# A helical minibinder on the loops of a glutaredoxin

The surface this binder covers, on a glutaredoxin from Betaproteobacteria, is made mostly of loops, with a few helical residues alongside. One stretch presents an arginine, a tyrosine, a cysteine and a histidine, another a glutamate, and a third an adjacent tyrosine and histidine. The 64-residue minibinder meets them mainly with its second and third helices.

Target sequence: MQLTLIGRSYCHLCDEMRVAVESALHLAGRPMADAILSHIDLDDFPALETRYGEWVPVLLLGTLDDGVEICHYHFDHAKWAALMSLPVGQVS

Starting binder: NVFKEFKKLLKKYKNYPSFSYYYYRYESYKRALARAASPRKRRKILRAARRALKKFKKRIKLLQ

Folding the sequences together gives this model.
């Protein structure tokens, strides 16, 4: 499973989102052993400002190219739990 | 003071569509500045806060 966290420098909500995702992956354990959490600093990618600029932090399921938003600003425990209850074959 | 001006705009534009984002940027820069150990770090944070304030002002103009 690929996750992408879009953030900025000096961003306390970005830190909170990262901690929440890392904790959720740790608690998921076995099925998420190969999960990848990629980090994008929007300050290094000005071309992305129009799409993500006022929504940071954004958590995507997937990459920048193919990702779908799970949540923004705050970690959404309900959406996360719903994703984790789906069989692996249905997600792919 | 960049934070005084930021706070004034946040109070005035409470119902603005991107209010939550700019409120969170304001809070983040305040927290970062409170923890800054060096003048160099402090200057970087203030620069980032001023850039965010400029962007907020620009967004307000575009929606008027």
């Amino acid at each position: 499973m690929q996750l992408t966290l879009i953030g900025r420098s000096y961003c306390h909500l970005c830190d909170e989102m990262r901690v929440a995702v890392e904790s959720a992956l740790h608690l998921a354990g076995r099925p998420m052993a190969d999960a990848i959490l990629s980090h994008i600093d929007l300050d290094d990618f000005p071309a992305l400002e129009t799409r993500y600029g006022e929504w940071v932090p954004v958590l995507l399921l997937g990459t920048l190219d193919d990702g779908v938003e799970i949540c923004h600003y705050h970690f959404d425990h309900a959406k996360w739990a719903a994703l984790m209850s789906l069989p692996v074959g249905q997600v792919s | 003071n960049v934070f005084k001006e930021f706070k004034k705009l946040l109070k005035k534009y409470k119902n603005y569509p991107s209010f939550s984002y700019y409120y969170y940027r304001y809070e983040s820069y305040k927290r970062a500045l409170a923890r800054a150990a060096s003048p160099r770090k402090r200057r970087k944070i203030l620069r980032a806060a001023r850039r965010a304030l400029k962007k907020f002002k620009k967004r307000i103009k575009l929606l008027q």

All structures and binding outcomes here are computed, and none has been checked by experiment.

At the start, binder helix 2 runs from target Y73 and E54 past target R8 to target H12. Helix 3 helps cover target Y10 and makes salt bridges to target E49 and E54. Each trial modifies the incumbent, the best design so far, and its changes are kept only if predicted binding improves.

## Around target R8 and Y10

Trial 1, Y21F/R25L, is predicted to destabilize the complex severely. In the incumbent, binder Y21 hydrogen-bonds to target R8 and the backbone of target G53, while binder R25 bonds to the backbone of target S9 and Y10. The variant cannot be placed reliably on the target. Neither new side chain can make those bonds, which plausibly explains the loss, though their shares cannot be separated.

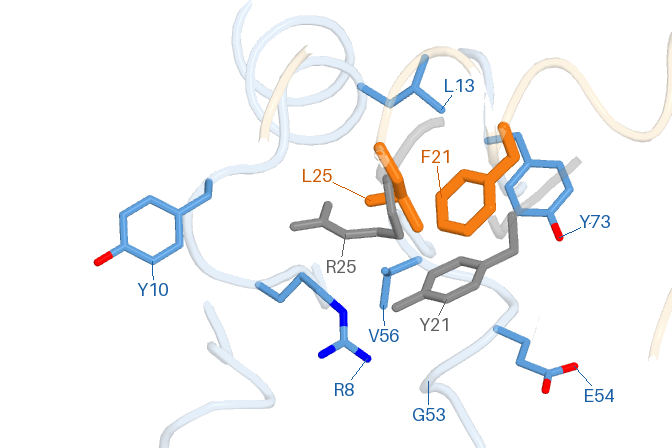
Y21F/R25L near target R8, Y10, G53 and E54, with old side chains in gray, new ones in orange and target residues in blue. Dashes in these pictures mark polar contacts in a single prediction; some don't hold up in repeat predictions, and the text doesn't count them.

With K41E present in trial 2, the binder's modelled hold tightens, and this becomes the incumbent. Both side chains only graze target Y10, and binder A48 loses its close contact with that ring, so the interface does not explain the gain. A glutamate may ease repulsion among the basic residues at the start of helix 3.

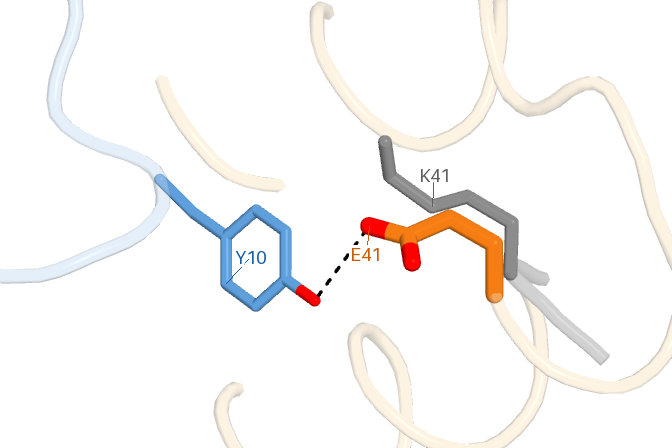
K41E beside target Y10.

In trial 3, predicted engagement of the target by the R25G variant wanes. Binder R25 lies against target R8 and C11 and hydrogen-bonds to the backbone of target Y10, whereas glycine makes no lasting contact. The arginine apparently earns its place despite the positive charge next to it. Glycine may also weaken the helix.

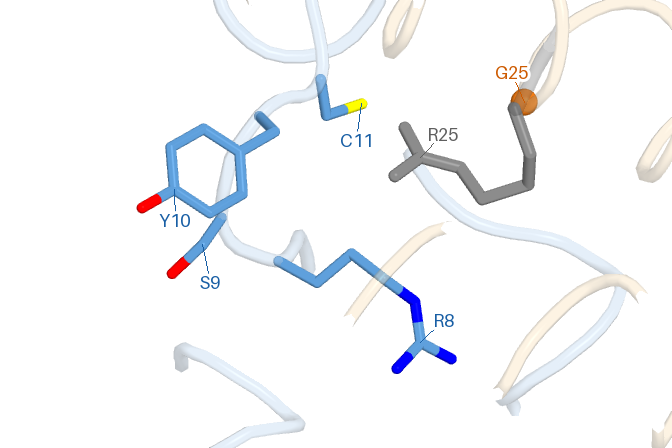
R25G with target R8, S9, Y10 and C11.

## The rings of target H12, Y73 and H74

The short version for trial 4, Y24I/E27Y/R31M/A48W: much worse predicted binding. Before the changes, binder Y24 rests on target L13, Y73 and H74 and hydrogen-bonds to the last. Binder R31 leans on target H12, while binder E27 and A48 just brush target H12 and Y10, respectively. The variant has no dependable bound arrangement. Losing the tyrosine's broad contact is one possible cause, and crowding by the new aromatics is another.

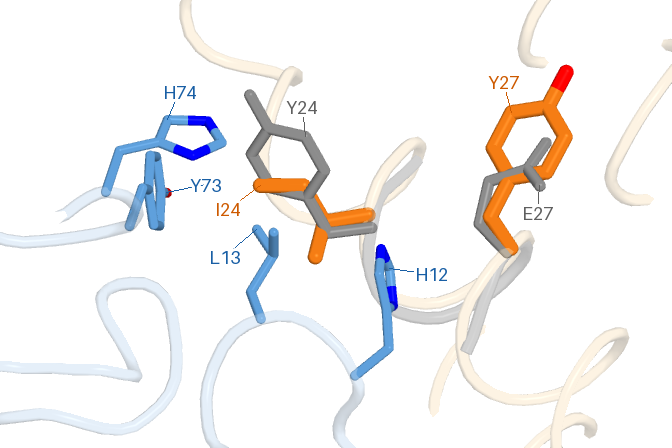
Y24I/E27Y among target H12, L13, Y73 and H74.

For the N1S/S20Q variant of trial 5, predicted affinity rises, and both changes are kept. Binder residue 1 has no consistent target contact in either form. At position 20, serine hardly reaches target Y73, but the longer glutamine lies against it, and binder A48 also regains target Y10. The glutamine is the likelier contributor, although it is not tested alone.

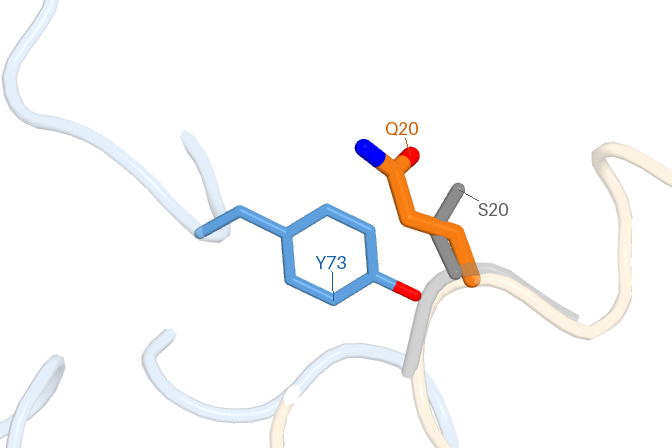
S20Q next to target Y73.

Trial 6, R31H, strongly destabilizes the modelled complex. Both residues sit against target H12, and binder R25 even gains a hydrogen bond to the backbone of target S9, so the contacts do not account for the drop. Perhaps a long, flexible arginine fits over the target histidine better than a short, rigid ring does.

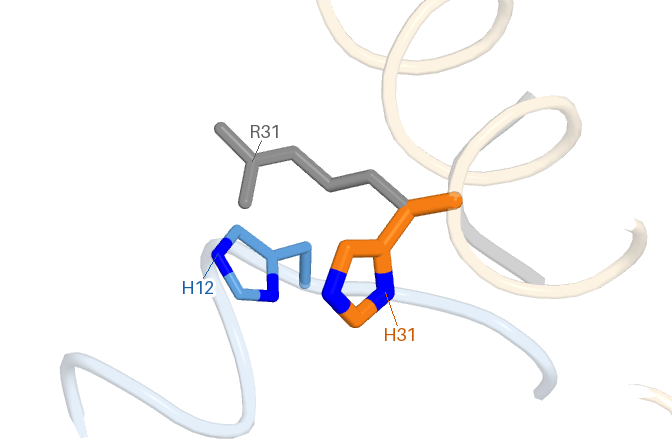
R31H beside target H12.

Given Y21N/E27L in trial 7, the binder's hold is expected to stay about the same, so the incumbent stands. Binder N21 gives up the tyrosine's hydrogen bonds to target R8 and G53, but still touches target E54 and Y73 and adds a backbone hydrogen bond with the latter. Binder L27 loses a faint contact with target H12. Elsewhere, binder R25 loses its bond to target Y10 and its contact with target C11, and binder A48 slips off target Y10. The new bond may compensate, and in this pairing at least, Y21 is replaceable.

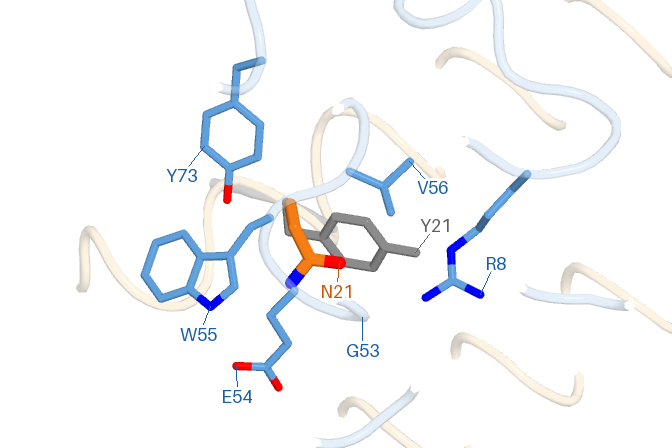
Y21N with target R8, G53, E54 and Y73.

## Target Y10 to L13 and the flanking loops

In trial 8, computed engagement by the Y29F/R35K/S38G/A48L variant strengthens, and all four changes carry forward. Binder F29 and L48 contact target Y10, as their predecessors do, while positions 35 and 38 stay off the interface. Binder E41 now hydrogen-bonds to that tyrosine, and binder K44 settles against it. Binder R25 gains a bond to the backbone of target S9 but leaves target C11, and binder Y24 fits less closely against target H74. A fuller enclosure of target Y10, helped by the larger leucine, is a reasonable reading, but no single change can claim the credit.

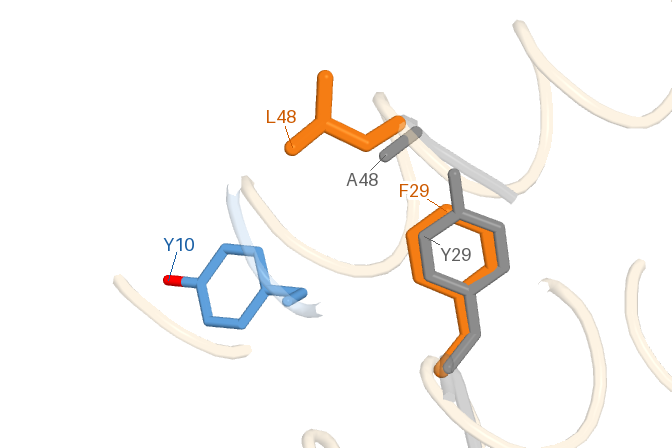
Y29F/A48L around target Y10.

Trial 9, Y22H/S28W, in brief: binding is predicted to be far weaker. Binder Y22 normally hydrogen-bonds to target E54, and binder S28 tucks against target C11 and H12, bonding to both the backbone and side chain of the histidine. No convincing pose emerges for the variant. A serine so near the target backbone probably leaves no room for tryptophan, though the shorter residue at 22 may cost something too.

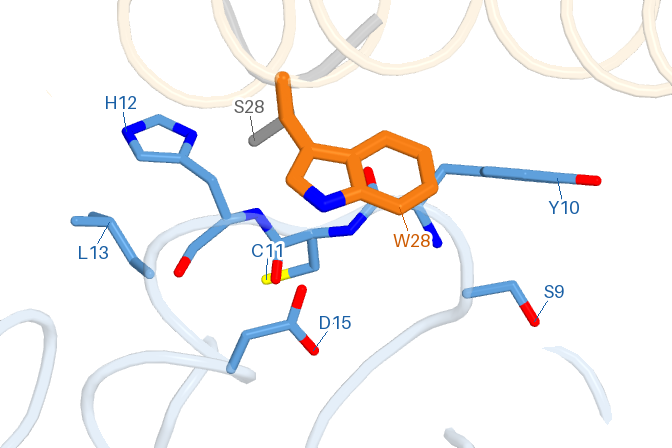
S28W, overlaid on the earlier design's pose, near target Y10, C11, H12 and L13.

For Y24W/F29Y in trial 10, predicted affinity falls far below the incumbent's. Binder W24 still meets target L13 and Y73 but lacks the hydrogen bond to target H74. Binder Q20 loses target Y73, while binder L48 picks up target D43. Position 29 stays on target Y10 and merely returns to the tyrosine of earlier incumbents, so suspicion falls mainly on the tryptophan, which is bulkier and has no hydroxyl.

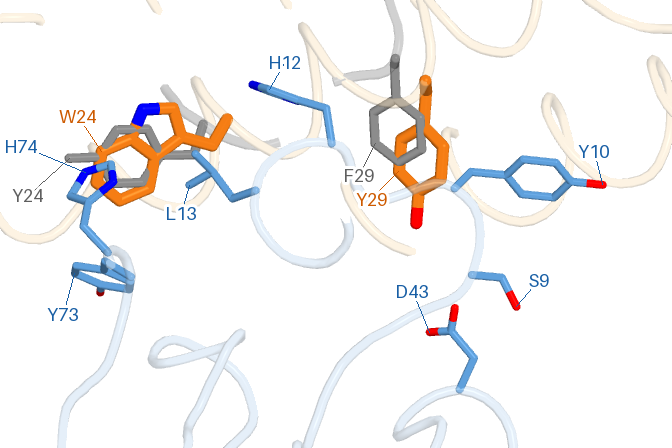
Y24W/F29Y with target Y10, L13, Y73 and H74.

Trial 11, Y22H/S28Y, is computed to destabilize the complex greatly. The hydrogen bonds from binder Y22 to target E54 and from binder S28 to target H12 are again at stake, and again the variant's placement is uncertain. This fits a tight space at position 28. However, both trials with an aromatic there also carry Y22H, so neither proves it.

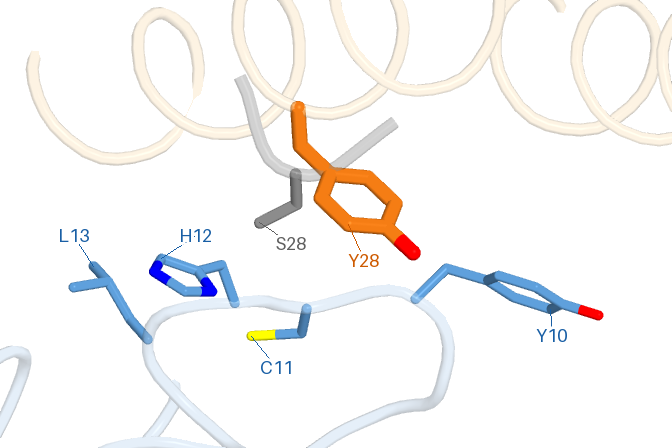
S28Y near target Y10, C11, H12 and L13.

## Target E54, D43 and the R8 loop

With Y22R/E27N/A32V/R59Q in trial 12, the predicted hold loosens sharply. Binder R22 replaces a hydrogen bond to target E54 with a salt bridge, but binder Q59 loses the existing bridge to that glutamate and scarcely reaches it. Position 27 still skims target H12, and binder V32 stays on target Y10 while binder F29 comes off it. Moving the positive charge to helix 2 may be a poor exchange, or the branched valine may crowd its neighbours.

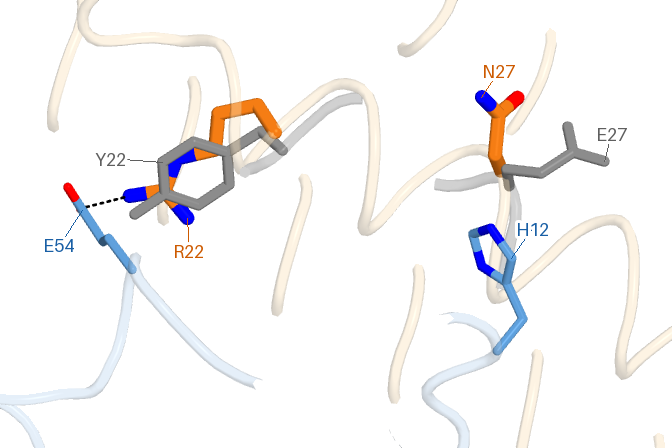
Y22R/E27N with target E54 and H12.

In trial 13, modelled engagement by the R25I variant weakens. Isoleucine loses the arginine's contact with target R8 and its bonds to the backbone of target S9 and Y10, retaining only a glancing touch on the tyrosine. Binder R51 gains a salt bridge to target D43, though it also nears the like-charged target R8. Together with R25G, this suggests that the site needs reach and hydrogen-bond donors, which hydrophobic bulk cannot supply.

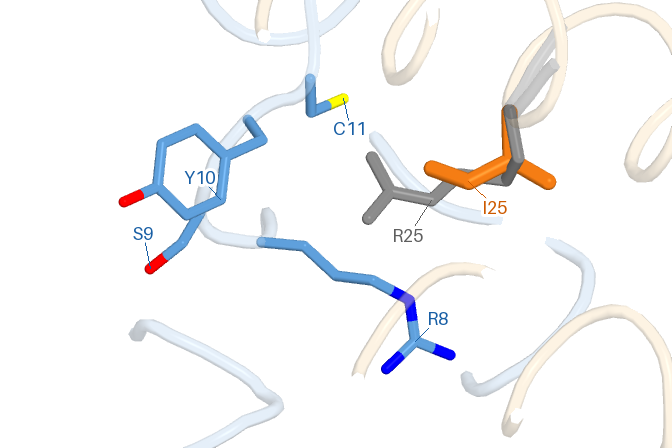
R25I beside target R8, S9, Y10 and C11.

The short version for trial 14, F3M/K30A: better predicted binding, and a new incumbent. Neither position is in regular contact with the target before or after. Binder R51 gains a salt bridge to target D43, while binder Y21 loses its bond to target G53 and binder F29 leaves target Y10. Any benefit is presumably indirect, perhaps through alanine's preference for helices or a shift in how the helices fit together.

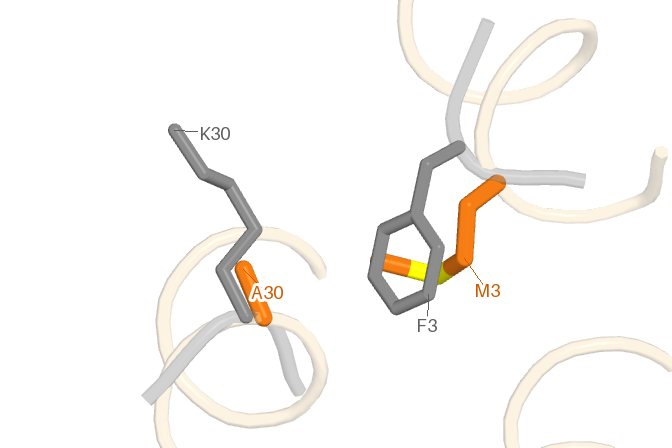
F3M/K30A on the binder, with no target residue near enough to be shown.

For the R25Y/E27T variant of trial 15, expected affinity falls steeply. Binder Y25 touches and hydrogen-bonds to target R8, removing a pairing of like charges, and binder Y21 recovers target G53. But the bonds to the backbone of target S9 and Y10 are gone, and binder T27 loses the glutamate's contact with target H12. Arginine again looks better suited to this loop, although the threonine may share the blame.

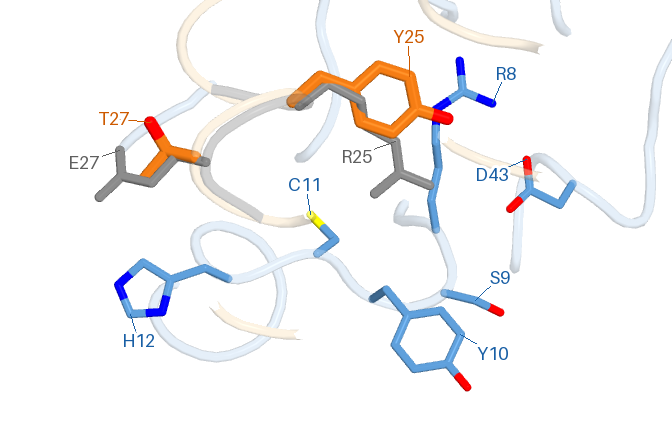
R25Y/E27T among target R8, S9, Y10 and H12.

## Across the site, from target H12 to E54

Trial 16, E27V/F29Q, is predicted to destabilize the complex. Valine keeps the contact that binder E27 has with target H12, and glutamine lightly touches target Y10 where binder F29 has no persistent contact. These small differences do not explain the result. Valine's poor fit to helices, or the loss of phenylalanine's bulk within the binder, might.

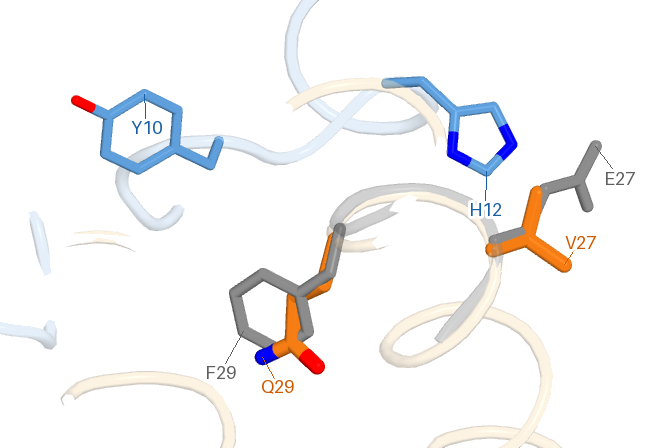
E27V/F29Q near target H12 and Y10.

Once Y24R/E41D/I45V/L48I is present in trial 17, the modelled hold loosens drastically. In the incumbent, binder Y24 spans target L13, Y73 and H74, while binder E41, I45 and L48 surround target Y10, the glutamate through a hydrogen bond. The variant settles into no trustworthy pose. Removing the aromatic ring from one patch while shortening or reshaping the side chains at another probably disturbs both.

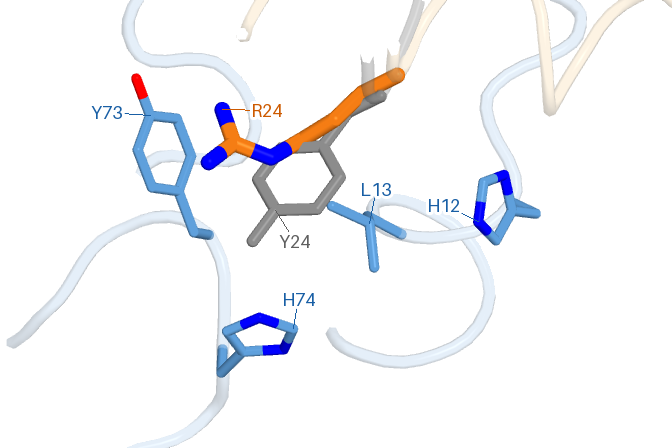
Y24R with target H12, L13, Y73 and H74.

In trial 18, predicted engagement by the R59E variant drops sharply. The salt bridge from binder R59 to target E54 gives way to neighbouring negative charges, and binder Y22 no longer sits snugly on that glutamate. New hydrogen bonds from binder S18 to target E54 and from binder Y21 to target G53 do not make up for it. Since this change comes alone, charge reversal is the natural explanation.

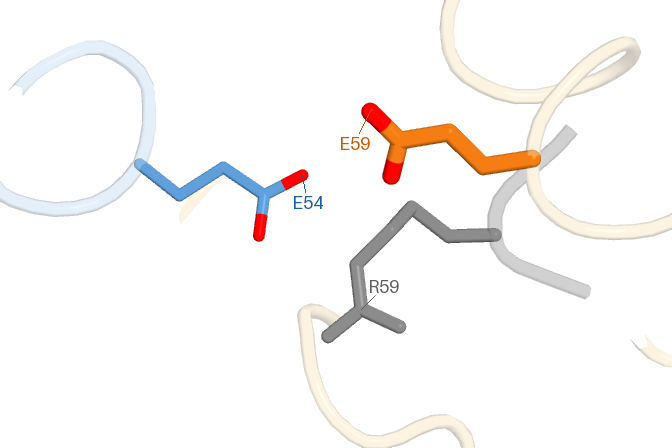
R59E beside target E54.

## The whole interface

The best design is the incumbent from trial 14, which carries N1S/F3M/S20Q/Y29F/K30A/R35K/S38G/K41E/A48L. It is predicted to bind far better than the start, and its interface is modelled with confidence.

Final binder: SVMKEFKKLLKKYKNYPSFQYYYYRYESFARALAKAAGPRERRKILRLARRALKKFKKRIKLLQ

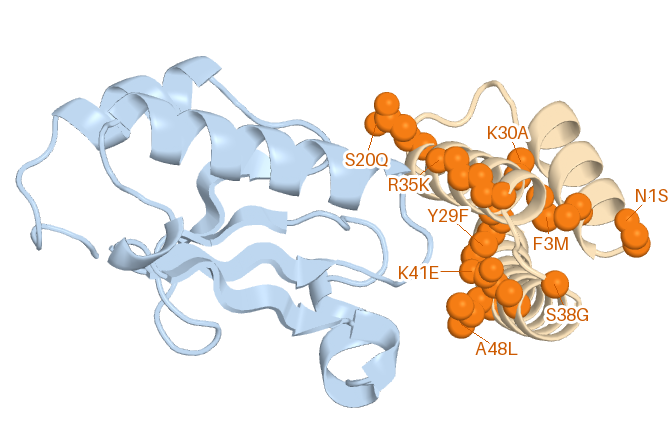
The whole final complex, with the target in pale blue, the binder in pale orange and side chains that differ from the start as orange spheres.

The predictions most clearly favor arginine at three binder positions, each tested by itself: R25 at the backbone of target S9 and Y10, R31 over target H12, and R59 opposite target E54. On the weaker evidence of combined changes, they favor tyrosine at 24 for target L13, Y73 and H74, tyrosine at 22 for target E54, a small hydrogen-bonding serine at 28, and a side chain at 20 long enough to reach target Y73.

Around target Y10, the favored design places binder A32, K44, I45 and L48 against the ring, with a hydrogen bond from binder E41. Binder R51 and K55 pair with target D43 and E49. Position 21 shows some latitude, and changes outside the interface can help.

The predictions argue against an acid at 59, histidine at 31, and glycine or a hydrophobic residue at 25. Less directly, they also disfavor a large ring at 28 and replacement of the tyrosines at 22 and 24.